The target was an N-acetyltransferase from Lactobacillales.

Target sequence: MSIIIRREEEKDQRAVEELTREAFWNIYHPGATEHLIVHQLRMQKHVIKDLNLVAEADGQLVGHIFYVASEITADGTRLPSLTFGPFSISPEHQGRGYGQELLEHSLSGGPRS

Starting minibinder sequence: SLIMLAKLRFEVTSDKGISYLAIQELYYDEKTNRQEIFLYLINKKTKKTKVYKLGFYGEIIEN

All structures and binding effects here are model predictions, and experiments might show something different.

## Design 1: position 37

Predicted affinity for the Ile37→Ser variant fell sharply. Ile37, in the binder's third strand, had rested against target Phe84, and with serine the complex could not be modelled confidently. A small hydroxyl side chain probably left that aromatic ring without adequate hydrophobic cover.

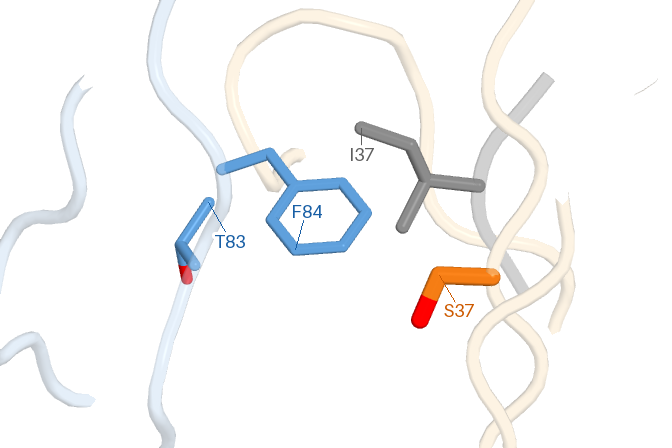
Ile37→Ser beside target Thr83 and Phe84, with the old side chain in gray, the new one in orange and target residues in blue. Here and below, any dashes link polar atoms that lie close in one sampled model; only those that persist from model to model count as bonds in the text.

## Design 2: positions 14 and 35

Engineered into the incumbent, Ser14→Asp and Gln35→Val greatly loosened predicted binding, leaving no reliable pose. Ser14, in the first strand, had hydrogen-bonded to target Thr77. Gln35, in the third, had lain against target Phe24 and Phe87 and bonded to the Phe87 backbone. Valine lacks glutamine's reach and amide, while aspartate adds a charge, so either replacement could have been responsible.

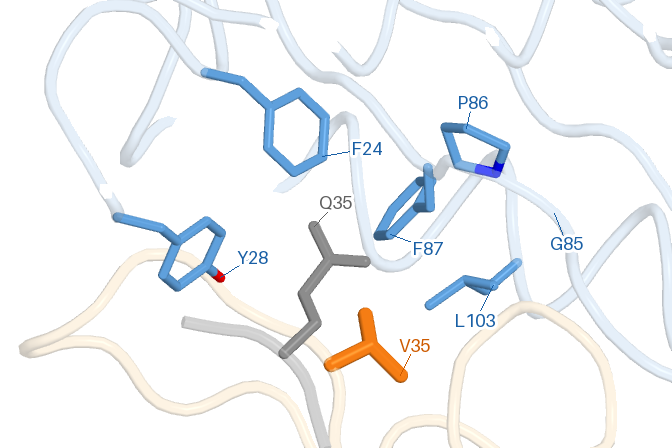
Gln35→Val with target Phe24, Tyr28 and Phe87.

## Design 3: position 35

Under Gln35→Trp, modelled binding was worse. Tryptophan kept glutamine's contacts with target Phe24, Tyr28 and Phe87. Elsewhere, binder Ala6 gained target Leu103, but binder Leu5 lost both Phe87 and Leu103, and binder Gln24 lost its bond to the target's Phe84 backbone. The bulky indole may have fitted only by displacing other parts of the interface.

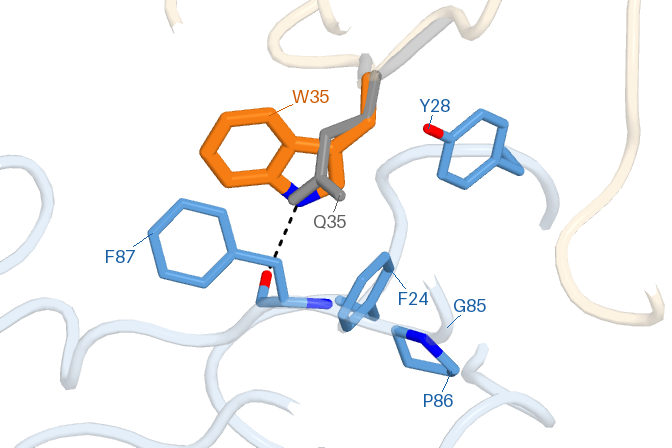
Gln35→Trp with target Phe24, Tyr28, Pro86 and Phe87.

## Design 4: position 16

Predicted affinity for the Lys16→Ala variant went up, and it became the incumbent. The loop lysine had touched target Thr77 and hydrogen-bonded to the Gly76 backbone, whereas alanine made no lasting contact. Binder Leu5, Ala6 and Gln24 gained contacts with target Gln100, Leu103 and Ser81, respectively, while binder Leu5, Phe10 and Val12 lost others. The local contacts did not explain the improvement.

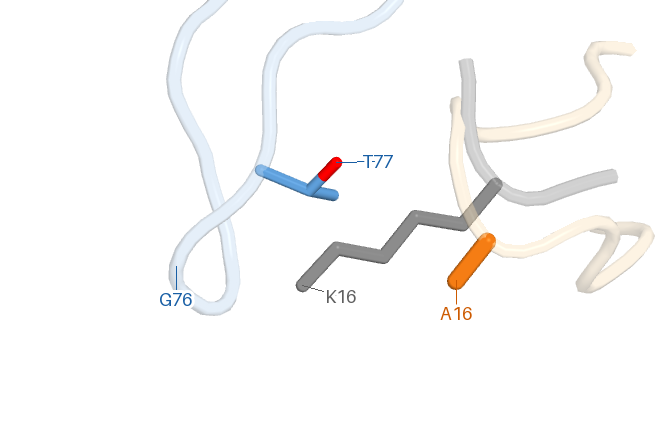
Lys16→Ala beside target Gly76 and Thr77.

## Design 5: positions 5 and 52

Introduced together, Leu5→Ser and Tyr52→His left predicted binding about the same, and the incumbent stayed. In the first strand, serine gave up leucine's contacts with target Gln100 and Leu103. In the fourth, histidine only grazed target Ala74 and lacked tyrosine's bond to the Asp75 backbone. New contacts, including binder Met4 with target Gln100, may have compensated.

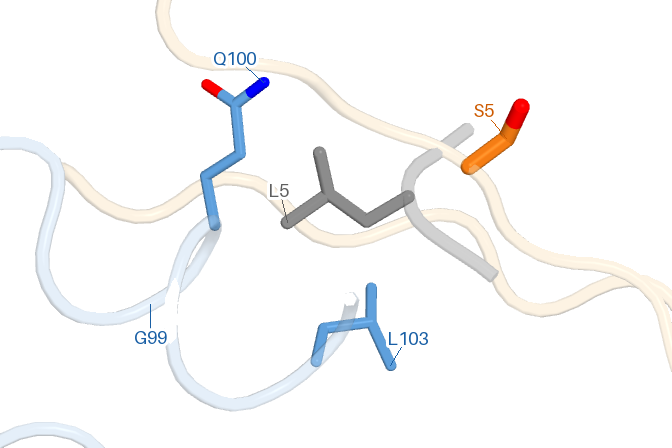
Leu5→Ser near target Gly99, Gln100 and Leu103.

## Design 6: position 33

With Asn33→Asp, modelled binding was far worse, and no dependable pose emerged. Asn33, in the third strand, had touched target Ala23 and hydrogen-bonded to the backbone of Phe87 and Ile89. Aspartate has nearly the same shape but cannot donate side-chain hydrogen bonds, and its charge was probably unwelcome near backbone carbonyls.

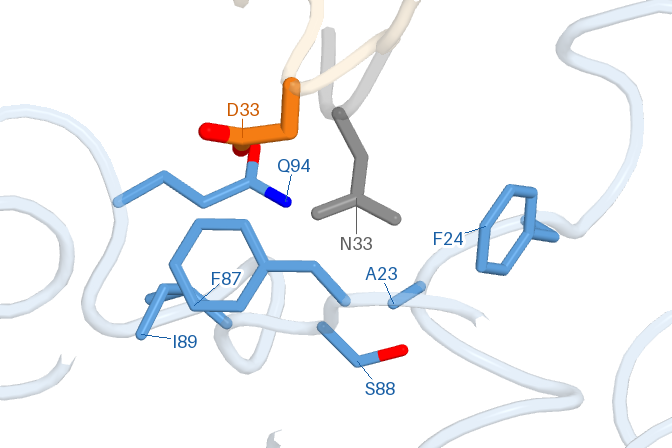
Asn33→Asp, with the variant laid onto the earlier design's pose, near target Ala23, Phe87 and Ile89.

## Design 7: positions 26 and 57

Predicted affinity for the Leu26→Asp, Tyr57→Phe variant dropped steeply, and its placement on the target was uncertain. Leu26, in the second strand, had nestled among target Phe84, Phe87 and Leu103. The loop residue Tyr57 had covered target Ile37 and Leu41 and hydrogen-bonded to Gln40. Burying a carboxylate seemed costlier than removing a hydroxyl, but this design did not separate the two.

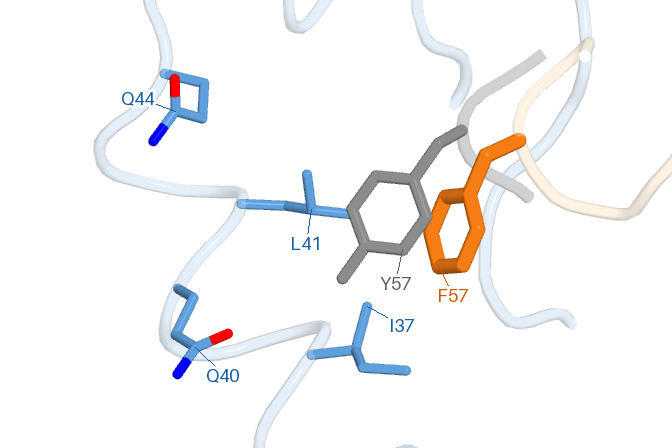
Tyr57→Phe with target Ile37, Gln40 and Leu41.

## Design 8: position 57

Placed in the incumbent, Tyr57→His loosened predicted binding. Histidine still touched target Ile37 but lost both Leu41 and the hydrogen bond to Gln40. The shorter, more polar ring apparently could not span this stretch of target helix as tyrosine had.

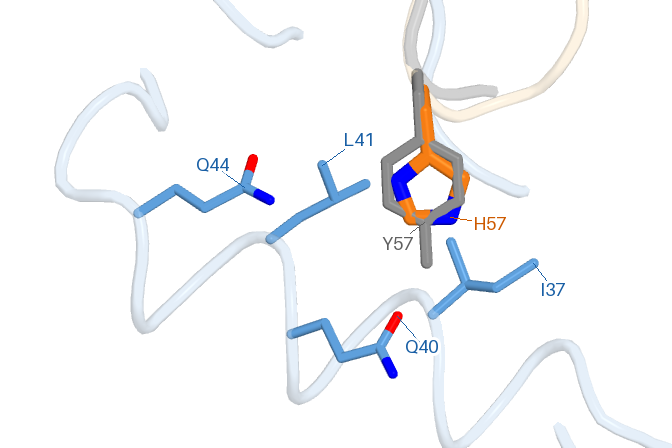
Tyr57→His with target Ile37, Gln40 and Leu41.

## Design 9: position 30

Under Glu30→Asp, computed binding was essentially unaffected, and the incumbent was retained. The loop glutamate had only brushed target Gln94, Gly95 and Gly97. Aspartate formed a main-chain hydrogen bond with Gly95, while binder Leu26 lost target Phe87. Side-chain length seemed to matter little at this peripheral site.

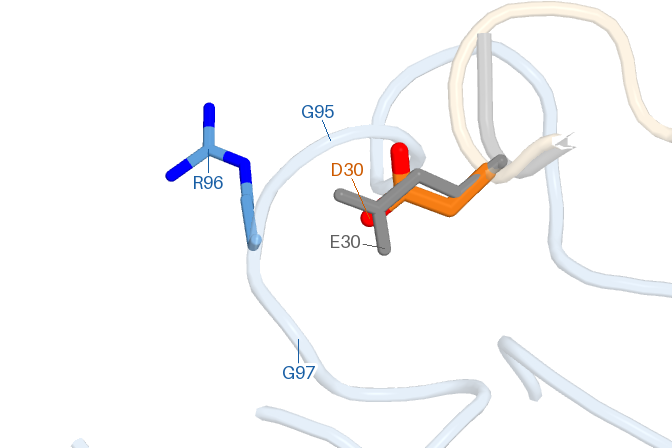
Glu30→Asp beside target Gly95, Arg96 and Gly97.

## Design 10: positions 28 and 34

Predicted affinity for the Tyr28→Trp, Arg34→Val variant went down. Tryptophan, in the second strand, kept the contact with target Phe87 and also reached Ile89 and Gly99. Valine, in the third, still touched target Tyr28 but lost arginine's packing and hydrogen bond with Ile27. Binder Leu26 also lost target Phe87, and binder Asn33 its bond to target Ile89. Crowding by the indole or the loss of arginine could each have contributed.

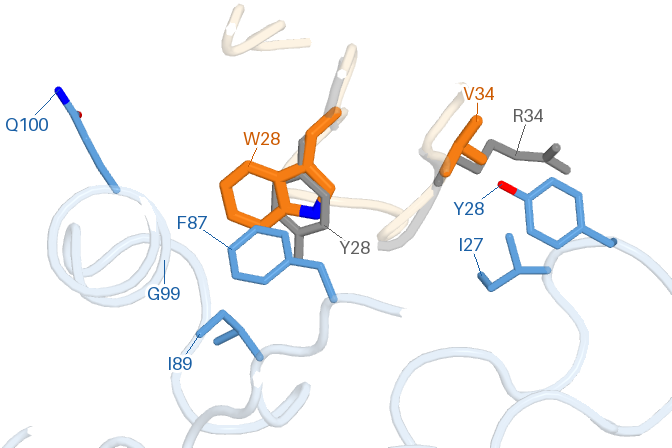
Tyr28→Trp and Arg34→Val with target Ile27, Tyr28, Phe87, Ile89 and Gly99.

## Design 11: position 32

Built into the incumbent, Thr32→Phe severely weakened predicted binding. The loop threonine had lightly touched target Ala23, Ile27 and Gln94, and phenylalanine merely skimmed target Tyr28. Binder Leu5 and Leu26 both lost target Leu103, despite gains along the first strand. The ring may have shifted the binder away from the hydrophobic patch without finding a pocket of its own.

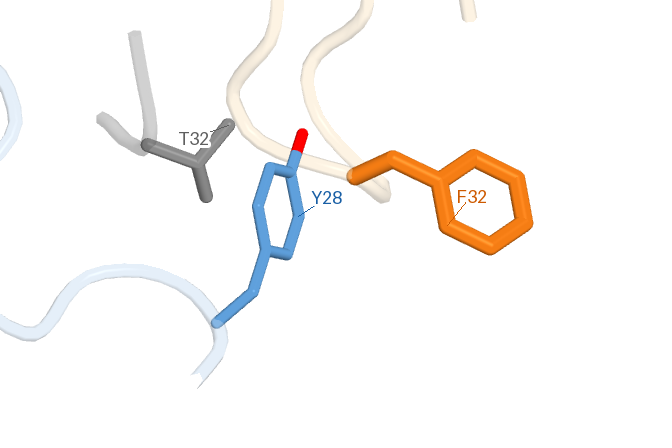
Thr32→Phe near target Tyr28, with the old binder laid onto the new pose.

## Design 12: positions 5 and 41

With Leu5→Phe and Leu41→Gly, modelled binding was worse. Neither new residue held a contact, so position 5 lost target Gln100 and Leu103, and position 41 lost target Leu79. Design 5 had tolerated losing Leu5's contacts, which cast suspicion on glycine, a poor strand former with no side chain. A penalty from phenylalanine's bulk could not be excluded.

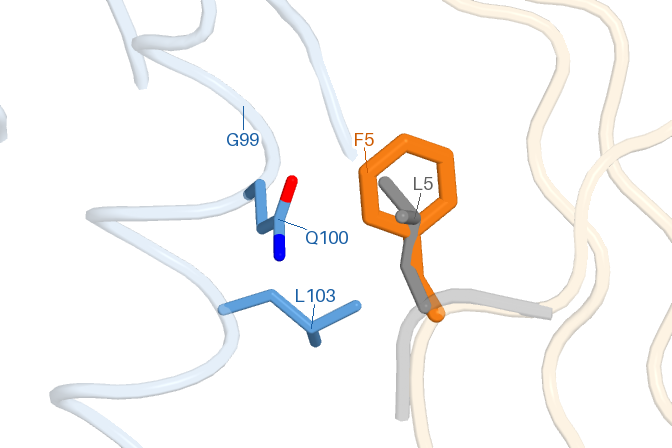
Leu5→Phe near target Gly99, Gln100 and Leu103.

## Design 13: positions 5 and 33

Predicted affinity for the Leu5→Tyr, Asn33→Met variant declined. Tyrosine lost target Leu103 and scarcely reached Gln100. Methionine lay along target Phe87, Ser88, Ile89 and Gln94 but lacked asparagine's hydrogen bonds to the backbone there. As with Asn33→Asp, the result was consistent with a need for the amide, although tyrosine may have shared the cost.

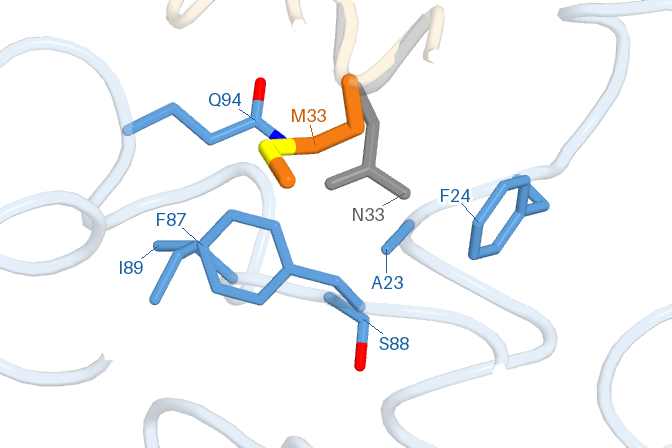
Asn33→Met with target Ala23, Phe87, Ser88, Ile89 and Gln94.

## Design 14: position 26

Engineered into the incumbent, Leu26→His greatly loosened predicted binding, and no trustworthy pose remained. The nonpolar pocket formed by target Phe84, Phe87 and Leu103 had suited leucine and probably offered the imidazole few hydrogen-bonding partners. This suggested that Leu26→Asp alone could have accounted for the decline in design 7.

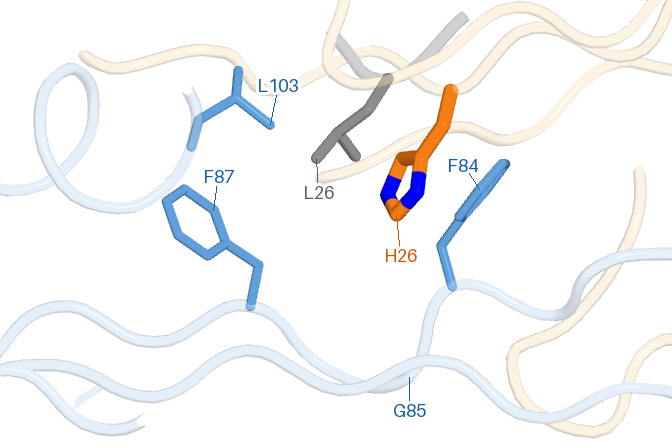
Leu26→His among target Phe84, Phe87 and Leu103.

## Design 15: positions 8 and 52

Under Leu8→Ile and Tyr52→Glu, computed binding was much worse. Isoleucine, in the first strand, kept target Phe84 and traded Tyr67 for Leu82 and Leu107. Glutamate lost tyrosine's contacts with target Ala74 and Asp75. Because histidine had been tolerated at position 52 in design 5, repulsion from Asp75 was a likelier cause than lost contacts alone, though isoleucine's share was unresolved.

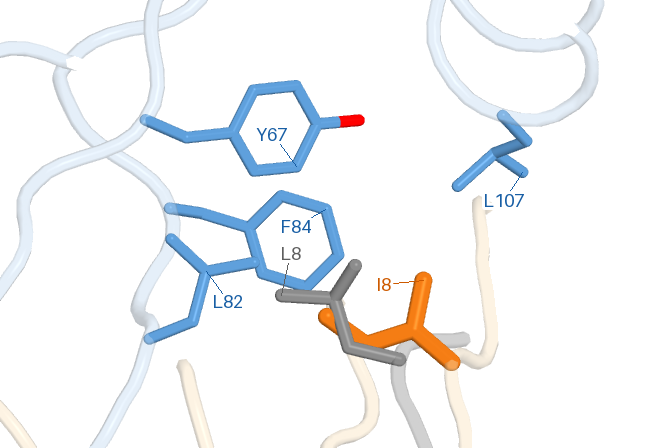
Leu8→Ile with target Tyr67, Leu82, Phe84 and Leu107.

## Design 16: positions 10 and 24

Predicted affinity for the Phe10→Tyr, Gln24→Asn variant rose, making it the incumbent. Phe10, in the first strand, had simply rested on target Ser81, whereas tyrosine touched both Ser81 and Leu82 and hydrogen-bonded to Ser81 and the Leu82 backbone. Gln24, in the second strand, had previously made those bonds, and the shorter asparagine instead bonded to target Thr83 and lay against Phe84. The pair appeared to satisfy more of this target strand, but neither replacement was tested alone.

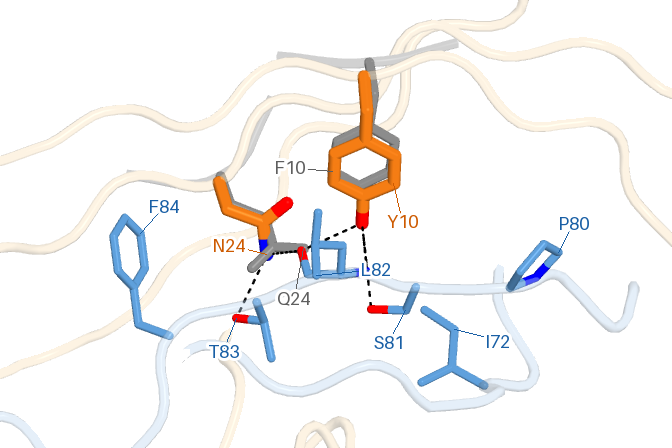
Gln24→Asn and Phe10→Tyr along target Ser81, Leu82, Thr83 and Phe84.

## Design 17: position 56

Added to the incumbent, Phe56→Trp roughly preserved predicted binding and was not carried forward. Tryptophan kept this loop position's contacts with target Phe24, Glu34, Ile37 and Pro86 and added Gly85. The site seemed roomy enough for either ring. Gains elsewhere may have been offset as binder Leu5 lost target Gln100 and Leu103, and binder Tyr10 its bond to target Ser81.

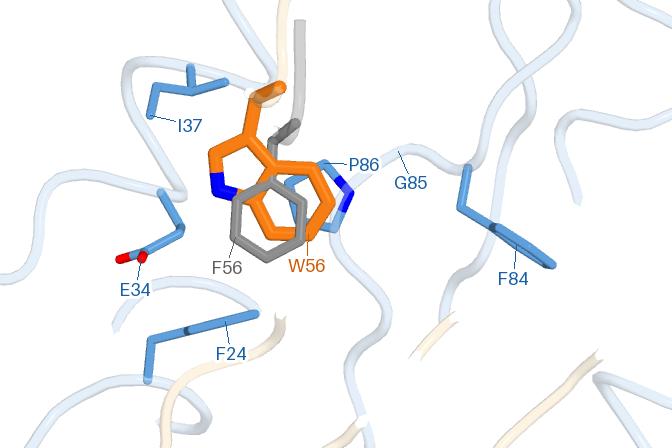
Phe56→Trp with target Phe24, Glu34, Ile37, Gly85 and Pro86.

## Overall result

Design 16 was the best overall. It carried Phe10→Tyr, Lys16→Ala and Gln24→Asn, had a confidently modelled interface, and was predicted to bind far better than the starting design.

Final sequence: SLIMLAKLRYEVTSDAGISYLAINELYYDEKTNRQEIFLYLINKKTKKTKVYKLGFYGEIIEN

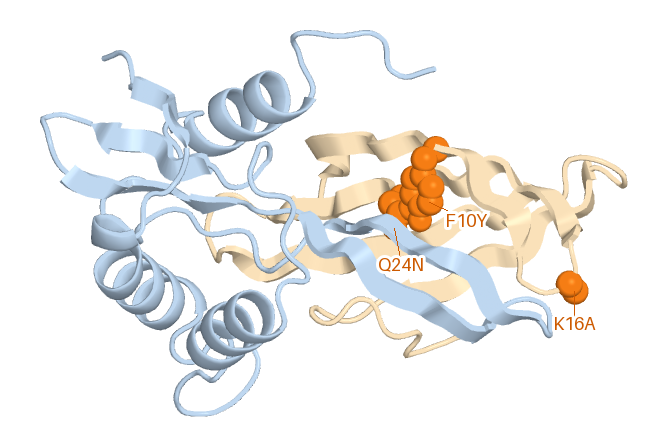
The whole final complex, with the target in pale blue, the binder in pale orange and side chains that differ from the start as orange spheres.

The predictions favored aliphatic side chains on the target's hydrophobic patch, with binder Leu26 among Phe84, Phe87 and Leu103 and binder Ile37 against Phe84. They also favored neutral hydrogen-bonding groups along the adjoining target segment from Ser81 to Ile89, supplied by binder Tyr10 and Asn24 as a pair, together with Asn33 and Gln35. Near the target helix bearing Ile37, Gln40 and Leu41, they preferred tyrosine to histidine at binder position 57 and accepted phenylalanine or tryptophan at 56. Alanine was preferred to lysine at 16, while positions 5 and 30 appeared more permissive.

The models disfavored polar residues at binder positions 26 and 37, aspartate at 33, and large rings at 32 and 35. Glutamate at 52 and glycine at 41 were also suspect, although both were tested only alongside other replacements.